The target is an N-acetyltransferase from Actinomycetes.

Target sequence: MNVQKNDDRGSYDAVVDGQVVGMIVYHRPRGDHRITLTHTIVDPAYRGRGIAARLVRHALDDIREQHLTVTNYCTFVADYIADHPEYRQLIDHRFPGHATVPDRPPREHPDDDARAVPDRG

Starting nanobody, numbered sequentially along its chain: QLQLVESGGGLVQAGGSMRLSCAASGTETYFGEGWHRQAPGKQRELVAKIIFGGQWYDDSVKGRFTISRDNTKNTVYLQMNSLKVEDTAVYYCAAIVRNNGIEIYWGQGTQVTVSS

Predicted structure:
Amino acid sequence: MNVQKNDDRGSYDAVVDGQVVGMIVYHRPRGDHRITLTHTIVDPAYRGRGIAARLVRHALDDIREQHLTVTNYCTFVADYIADHPEYRQLIDHRFPGHATVPDRPPREHPDDDARAVPDRG
Amino acid sequence: QLQLVESGGGLVQAGGSMRLSCAASGTETYFGEGWHRQAPGKQRELVAKIIFGGQWYDDSVKGRFTISRDNTKNTVYLQMNSLKVEDTAVYYCAAIVRNNGIEIYWGQGTQVTVSS
């Protein structure tokens, strides 16, 4: 699996066998320092392979390297950050988005393939 | 290539109602749809989304706007009630579909103007 950023479409793409099987949709106006994550999707046929977790990790690492803040509307991303607290500081203080990072301790096996769940909201 | 056509925008008085439509061509499998808006001088912001049948709304429109989907017409709607001048923007629909992998398509936008 390879994760690629598509700036023309505004997405981070998880690619398996030449097909996009997972996607984080984002919106970021040119020159803006805040990126909005709107959708996280994994093709149901590819669930249970840890695709969503790898996709989110790649996106958050890229966002951190670009010195951007995040407005988050994806519940999977919020749960991922709860399990990987090093990313909490990326959440925009003024516009954090509706998918609030849960106040709970990180799980011991957060990227376990059996617990990968598609974004519902 | 999938085409999205927004319609239903226009001029409306504050306190009024308006229904936006986003009709999609084709028979793609849909994962989700969203409505975004961009006011003059502001960033484009997500207003509402529907994914696997679950709905979400931005706090600024919650209780006033309703997103829905008619699968038989391949169309997503945004019903906007109790409109405010602050709702003035170009509204864009987006669809996430399975089409040789996961693809996202954007409409060209429809203007909504709310006058006092």

Every structure and binding outcome here is computed rather than measured.

Round 1 makes W56D/I102D in the nanobody. W56, in CDR2, lies against target Y73 and H98 and hydrogen bonds to the histidine. I102, in CDR3, pairs its backbone with target V20 and nestles among V20 to M23, I41 and D43. Much weaker binding is computed for the pair, and the starting design stays. No reliable pose emerges, plausibly because two carboxylates replace large hydrophobic groups where shedding water would be costly.

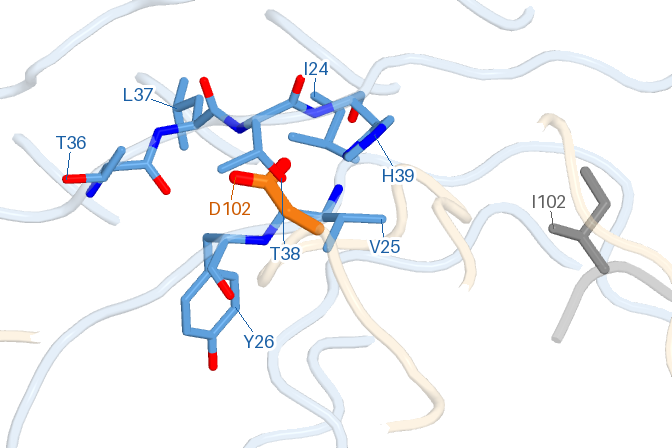
I102D is overlaid on the earlier pose near target V25, T38 and H39, with the old side chain gray, the new one orange and target residues blue. These views use one predicted model apiece and draw its polar contacts as dashes; the text goes by what most predictions agree on, which may be fewer bonds.

Round 2 tries F31W/I51N. F31, in CDR1, touches target I41 and P44, and I51, in CDR2, also meets I41. The predicted affinity exceeds that of the starting design, and both edits are carried forward. W31 additionally reaches target D43 and P105, while N51 hydrogen bonds to target D103 and the backbone of P102. Binder K49 gains a salt bridge to target D103, though binder E103 loses one to target R9. Either the broader ring or the new polar contacts could account for the gain.

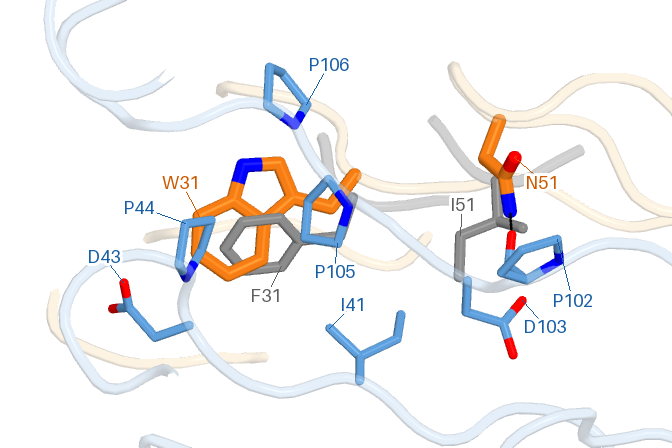
F31W/I51N is shown with target I41, D43, P44, P102, D103 and P105.

Round 3 brings F52M/N100D. F52, in CDR2, rests on target P106, and N100, in CDR3, grazes target Q19. Relative to the best design so far, the pair is predicted to be strongly detrimental to binding. The pose shifts, M52 meets target R120 instead, and binder W31 loses target D43 and P105. That rearrangement may be the cost, though either edit could cause it.

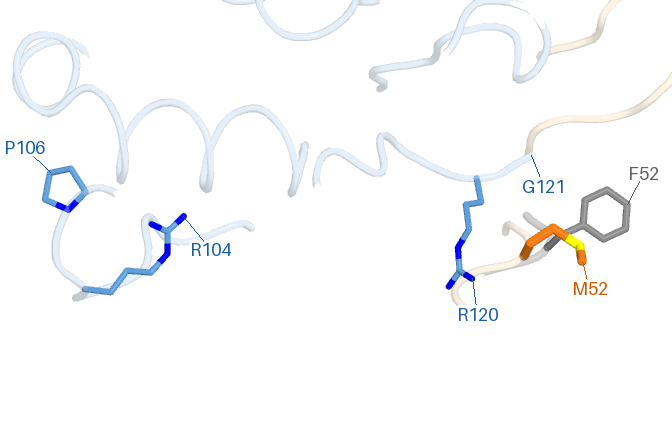
F52M is shown with target R104, P106 and R120.

Round 4 combines W31Y/F52Y/G101L. W31 covers target I41, D43, P44 and P105, F52 meets P106, and G101, in CDR3, skims target Q19 and V20. Binding is computed to be far weaker than for the best design so far. The variant has no dependable placement, so I cannot separate the two new hydroxyls from the loss of a flexible glycine.

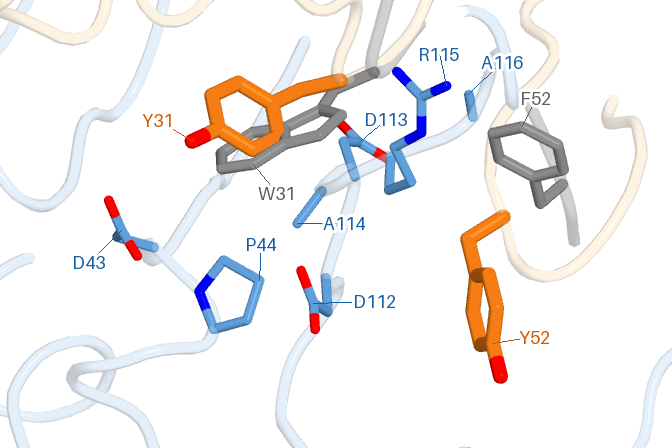
W31Y/F52Y appears beside target D43, P44 and D112 to A116.

Round 5 makes W56S/I96Q. W56 now contacts target Y73, H98 and V101, while I96, in CDR3, sits against target H39 and I41. The expected affinity trails that of the best design so far by a wide margin. The binding mode is uncertain, but polar replacements probably give up hydrophobic packing at two separate patches.

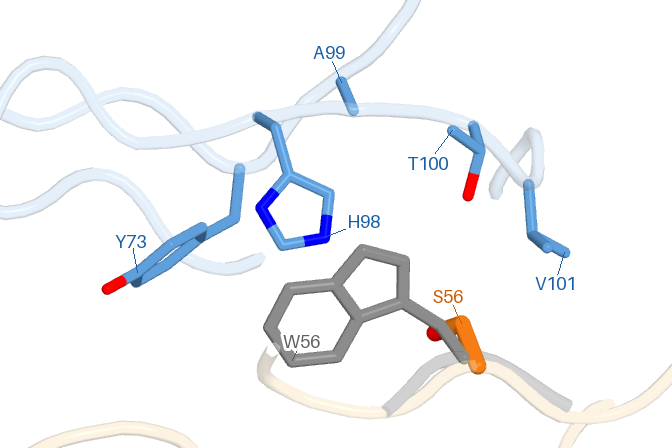
W56S is overlaid on the earlier pose beside target Y73, H98 and V101.

Round 6 tries W31V/N100D, changing the ring over target I41 and P44 and the asparagine near target Q19. The pair is expected to harm binding severely relative to the best design so far. No convincing complex results. Valine may be too short to span that surface, although N100D, also present in round 3, could be responsible.

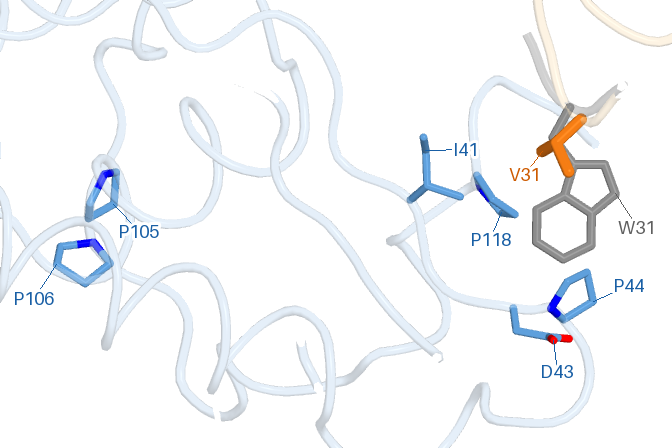
W31V is shown with target I41, D43, P44 and P105.

Round 7 is the single edit K49R. This CDR2 lysine hydrogen bonds to the backbone of target T38 and Y73 and pairs with target D103. Much weaker binding is computed than for the best design so far, with no trustworthy pose. Since arginine keeps the charge, I suspect geometry: its broad guanidinium may not fit where a compact ammonium group serves several partners.

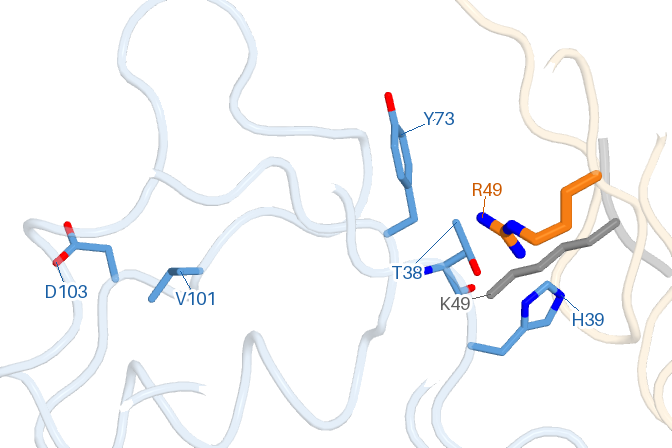
K49R appears among target T38, H39, Y73 and D103.

Round 8 makes W56S/I96N, again replacing the tryptophan on target Y73, H98 and V101 and the isoleucine on target H39 and I41. The predicted affinity falls far below that of the best design so far. The pose is unresolved, and lost hydrophobic surface is again plausible. Because W56S is shared with round 5, neither round isolates position 96.

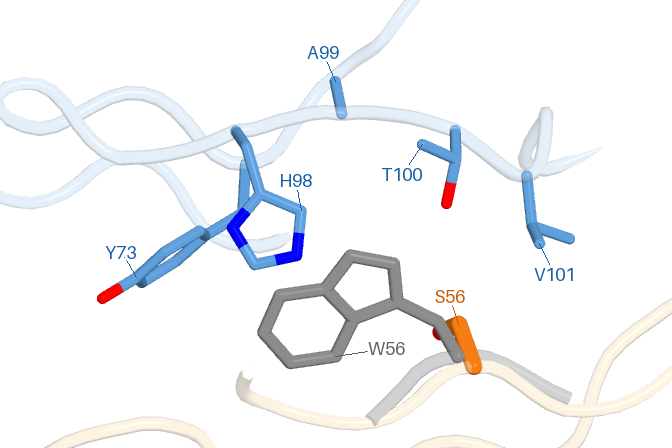
W56S is laid onto the earlier pose with target Y73 and H98 to V101.

Round 9 brings N51F/G101A. N51 hydrogen bonds to target P102 and D103, and G101 lies lightly against target Q19 and V20. Against the best design so far, the modelled effect on binding is strongly detrimental. No pose is secure, but phenylalanine cannot make those hydrogen bonds, and even alanine might strain a loop built around glycine.

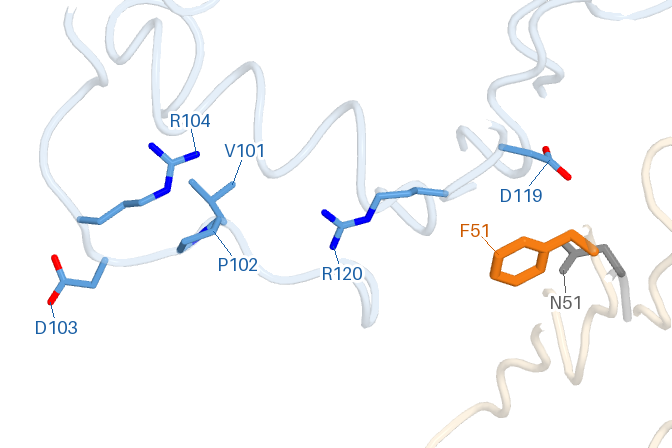
N51F is shown with target V101, P102, D103 and R104.

Round 10 tries I104E alone. This CDR3 isoleucine lies across target R9, M23 and V25. Computed binding is far weaker than for the best design so far, and the nanobody finds no clear placement. Glutamate could in principle pair with the arginine, but the methionine and valine on the target strand apparently need a nonpolar partner.

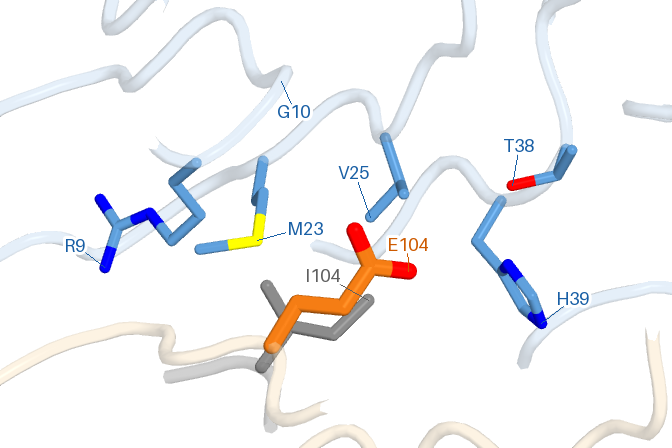
I104E is overlaid on the earlier pose near target R9, M23 and V25.

Round 11 combines E33M/F52L/R98V. E33, in CDR1, has no consistent target contact, F52 touches target P106, and R98, in CDR3, forms a salt bridge with target D43. The expected affinity lags far behind that of the best design so far. Removing the salt bridge is a reasonable suspect, though three edits and an uncertain pose leave the cause open.

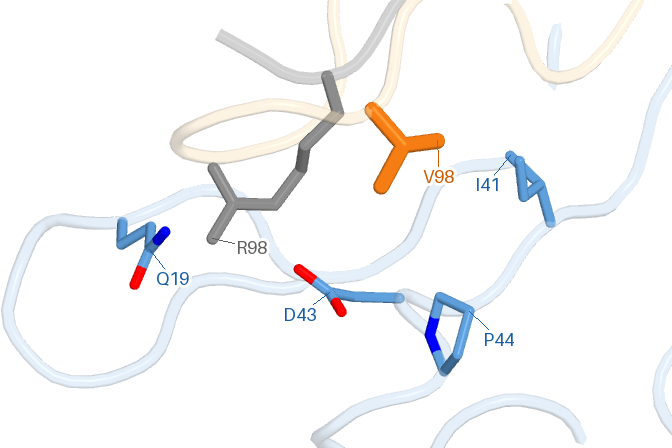
R98V is shown with target Q19, I41, D43 and P44.

Round 12 makes G54A/I96V. G54, in CDR2, brushes target V101, and I96 spans target H39 and I41. The pair is predicted to be very detrimental to binding relative to the best design so far. A54 makes only glancing contacts, while V96 keeps I41 but loses H39, and binder H36 parts from target H27. Shortening the isoleucine may loosen packing against these strands, though the alanine could also disturb CDR2.

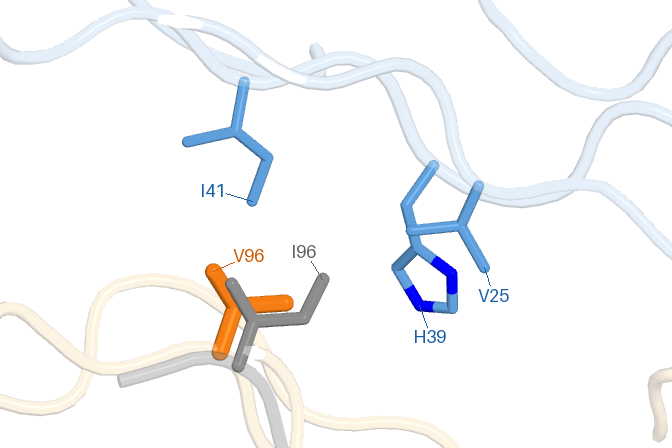
I96V appears beside target V25, H39 and I41.

Round 13 tries F52T/D58L/R98L. F52 meets target P106, D58 in CDR2 just reaches target Y73 and H98, and R98 pairs with target D43. Much weaker binding is computed than for the best design so far. There is no reliable structure to read, but as in round 11 the arginine is gone, which strengthens the suspicion that its salt bridge matters.

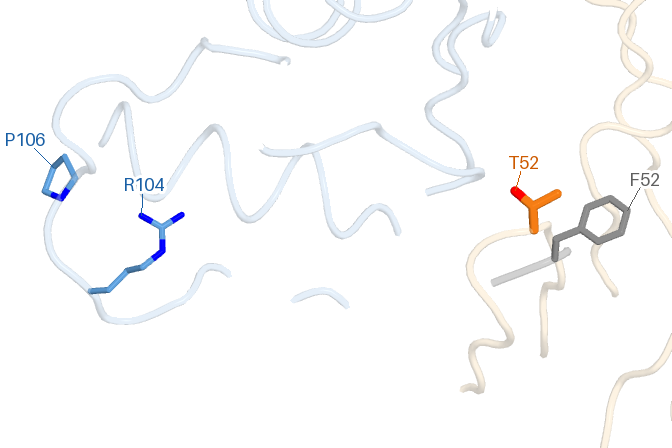
F52T is shown with target R104 and P106.

Round 14 is W56M alone, replacing the ring that touches target Y73, H98 and V101 and hydrogen bonds to H98. The predicted affinity exceeds that of the best design so far, and the edit is kept. M56 retains all three neighbours without the hydrogen bond, while framework H36 and Q43 gain hydrogen bonds to target H39 and T36, respectively. This patch seems to need hydrophobic reach, which aspartate and serine lack, and flexible methionine may let the framework settle better.

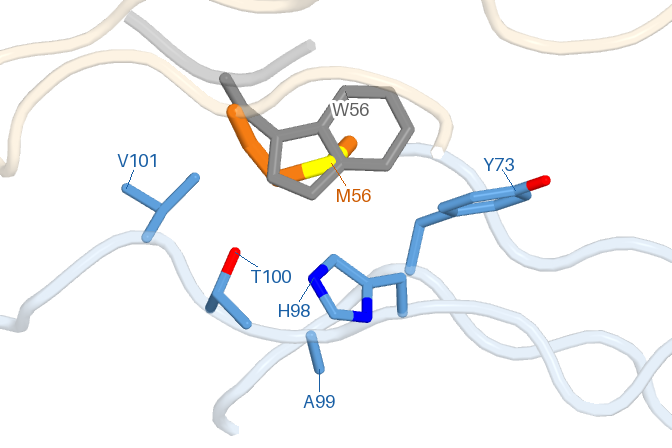
W56M appears among target Y73, H98 and V101.

Round 15 makes E33D/I104Q. E33 now grazes target H39, and I104 covers target R9, M23 and V25. Relative to the best design so far, the pair is expected to damage binding badly. D33 still grazes H39, but Q104 keeps only R9, and binder H36 loses target T38 and H39. Together with I104E, this suggests that even an uncharged polar group is a poor cover for target M23 and V25.

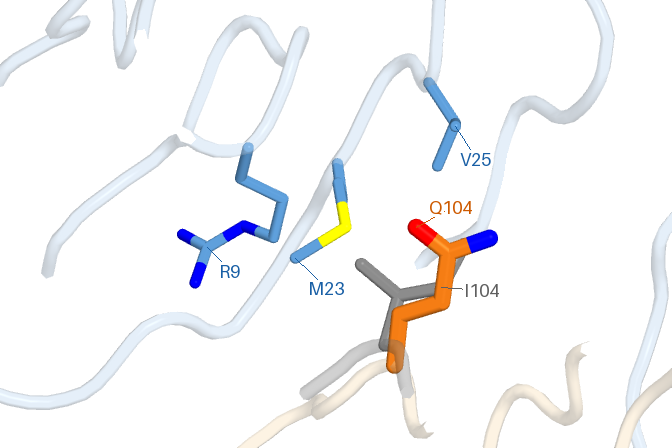
I104Q is shown with target R9, M23 and V25.

Round 16 combines E33D/G34T/G101S. E33 and G34, in CDR1, lightly touch target H39, and G101 skims target V20. Binding is computed to be much weaker than for the best design so far. T34 presses on H39 and S101 hydrogen bonds to the V20 backbone, yet binder H36 loses its hydrogen bonds to target H27 and H39. The added contacts may displace more valuable ones.

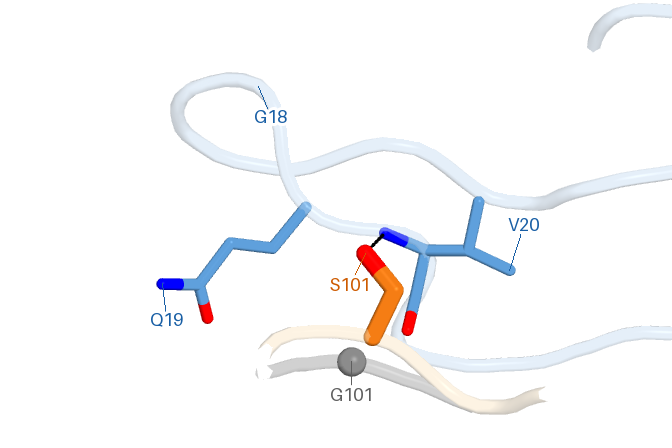
G101S appears beside target G18, Q19 and V20.

Round 17 tries W31F/F52L/D58I. Here W31 rests on target I41, D43 and P44, F52 brushes target P105, and D58 hydrogen bonds to target Y73. The predicted affinity surpasses that of the best design so far, and all three edits are kept. F31, the starting residue again, contacts target I41, P44 and A116, while L52 sits against P105 and I58 against Y73. Better nonpolar packing is a plausible reason, though no single edit can take the credit. F52L is evidently tolerable in this setting, despite round 11.

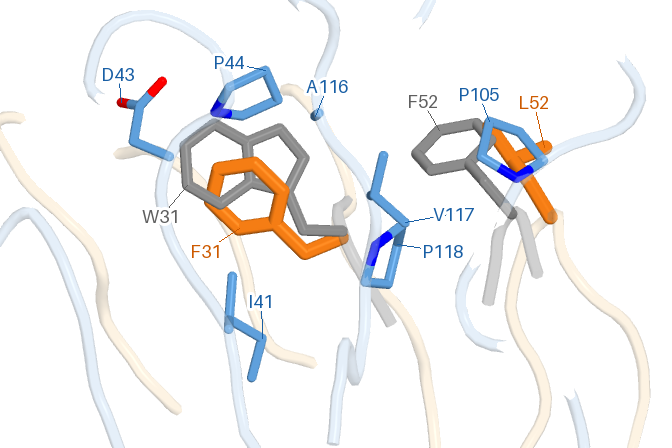
W31F/F52L is shown with target I41, P44, P105 and A116.

The round 17 variant ranks best overall. It differs from the start by I51N/F52L/W56M/D58I and is predicted to bind far better, with a confidently modelled interface.

Final sequence: QLQLVESGGGLVQAGGSMRLSCAASGTETYFGEGWHRQAPGKQRELVAKINLGGQMYIDSVKGRFTISRDNTKNTVYLQMNSLKVEDTAVYYCAAIVRNNGIEIYWGQGTQVTVSS

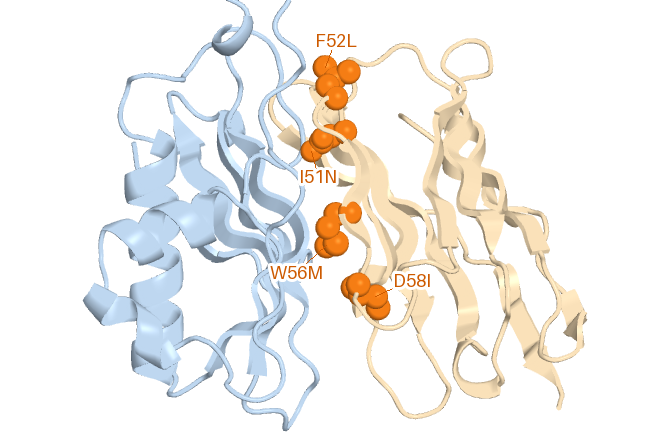
The whole final complex shows the target in pale blue and the binder in pale orange, with side chains that differ from the start as orange spheres.

The predictions favor a binder that covers the target's strands with aliphatic side chains: I102 along target V20 to M23, I104 over target M23 and V25, and I96 against target H39. Around these, they favor phenylalanine or tryptophan at binder position 31 over target I41 and P44, methionine at 56 against target Y73, H98 and V101, and, as tested together, leucine at 52 and isoleucine at 58.

The preferred polar contacts are specific: binder K49 to the backbone of target T38 and Y73, binder R98 to target D43, and binder H36 to target H27 and H39. Binder N51 accompanies every improved design, though its own contribution is never isolated. The clearest things to avoid are arginine at 49 and glutamate at 104. With less certainty, since those edits come in combinations, the predictions also disfavor small polar residues at 56, aspartate at 100 or 102, a shorter or polar residue at 96, and replacing E33, R98 or G101.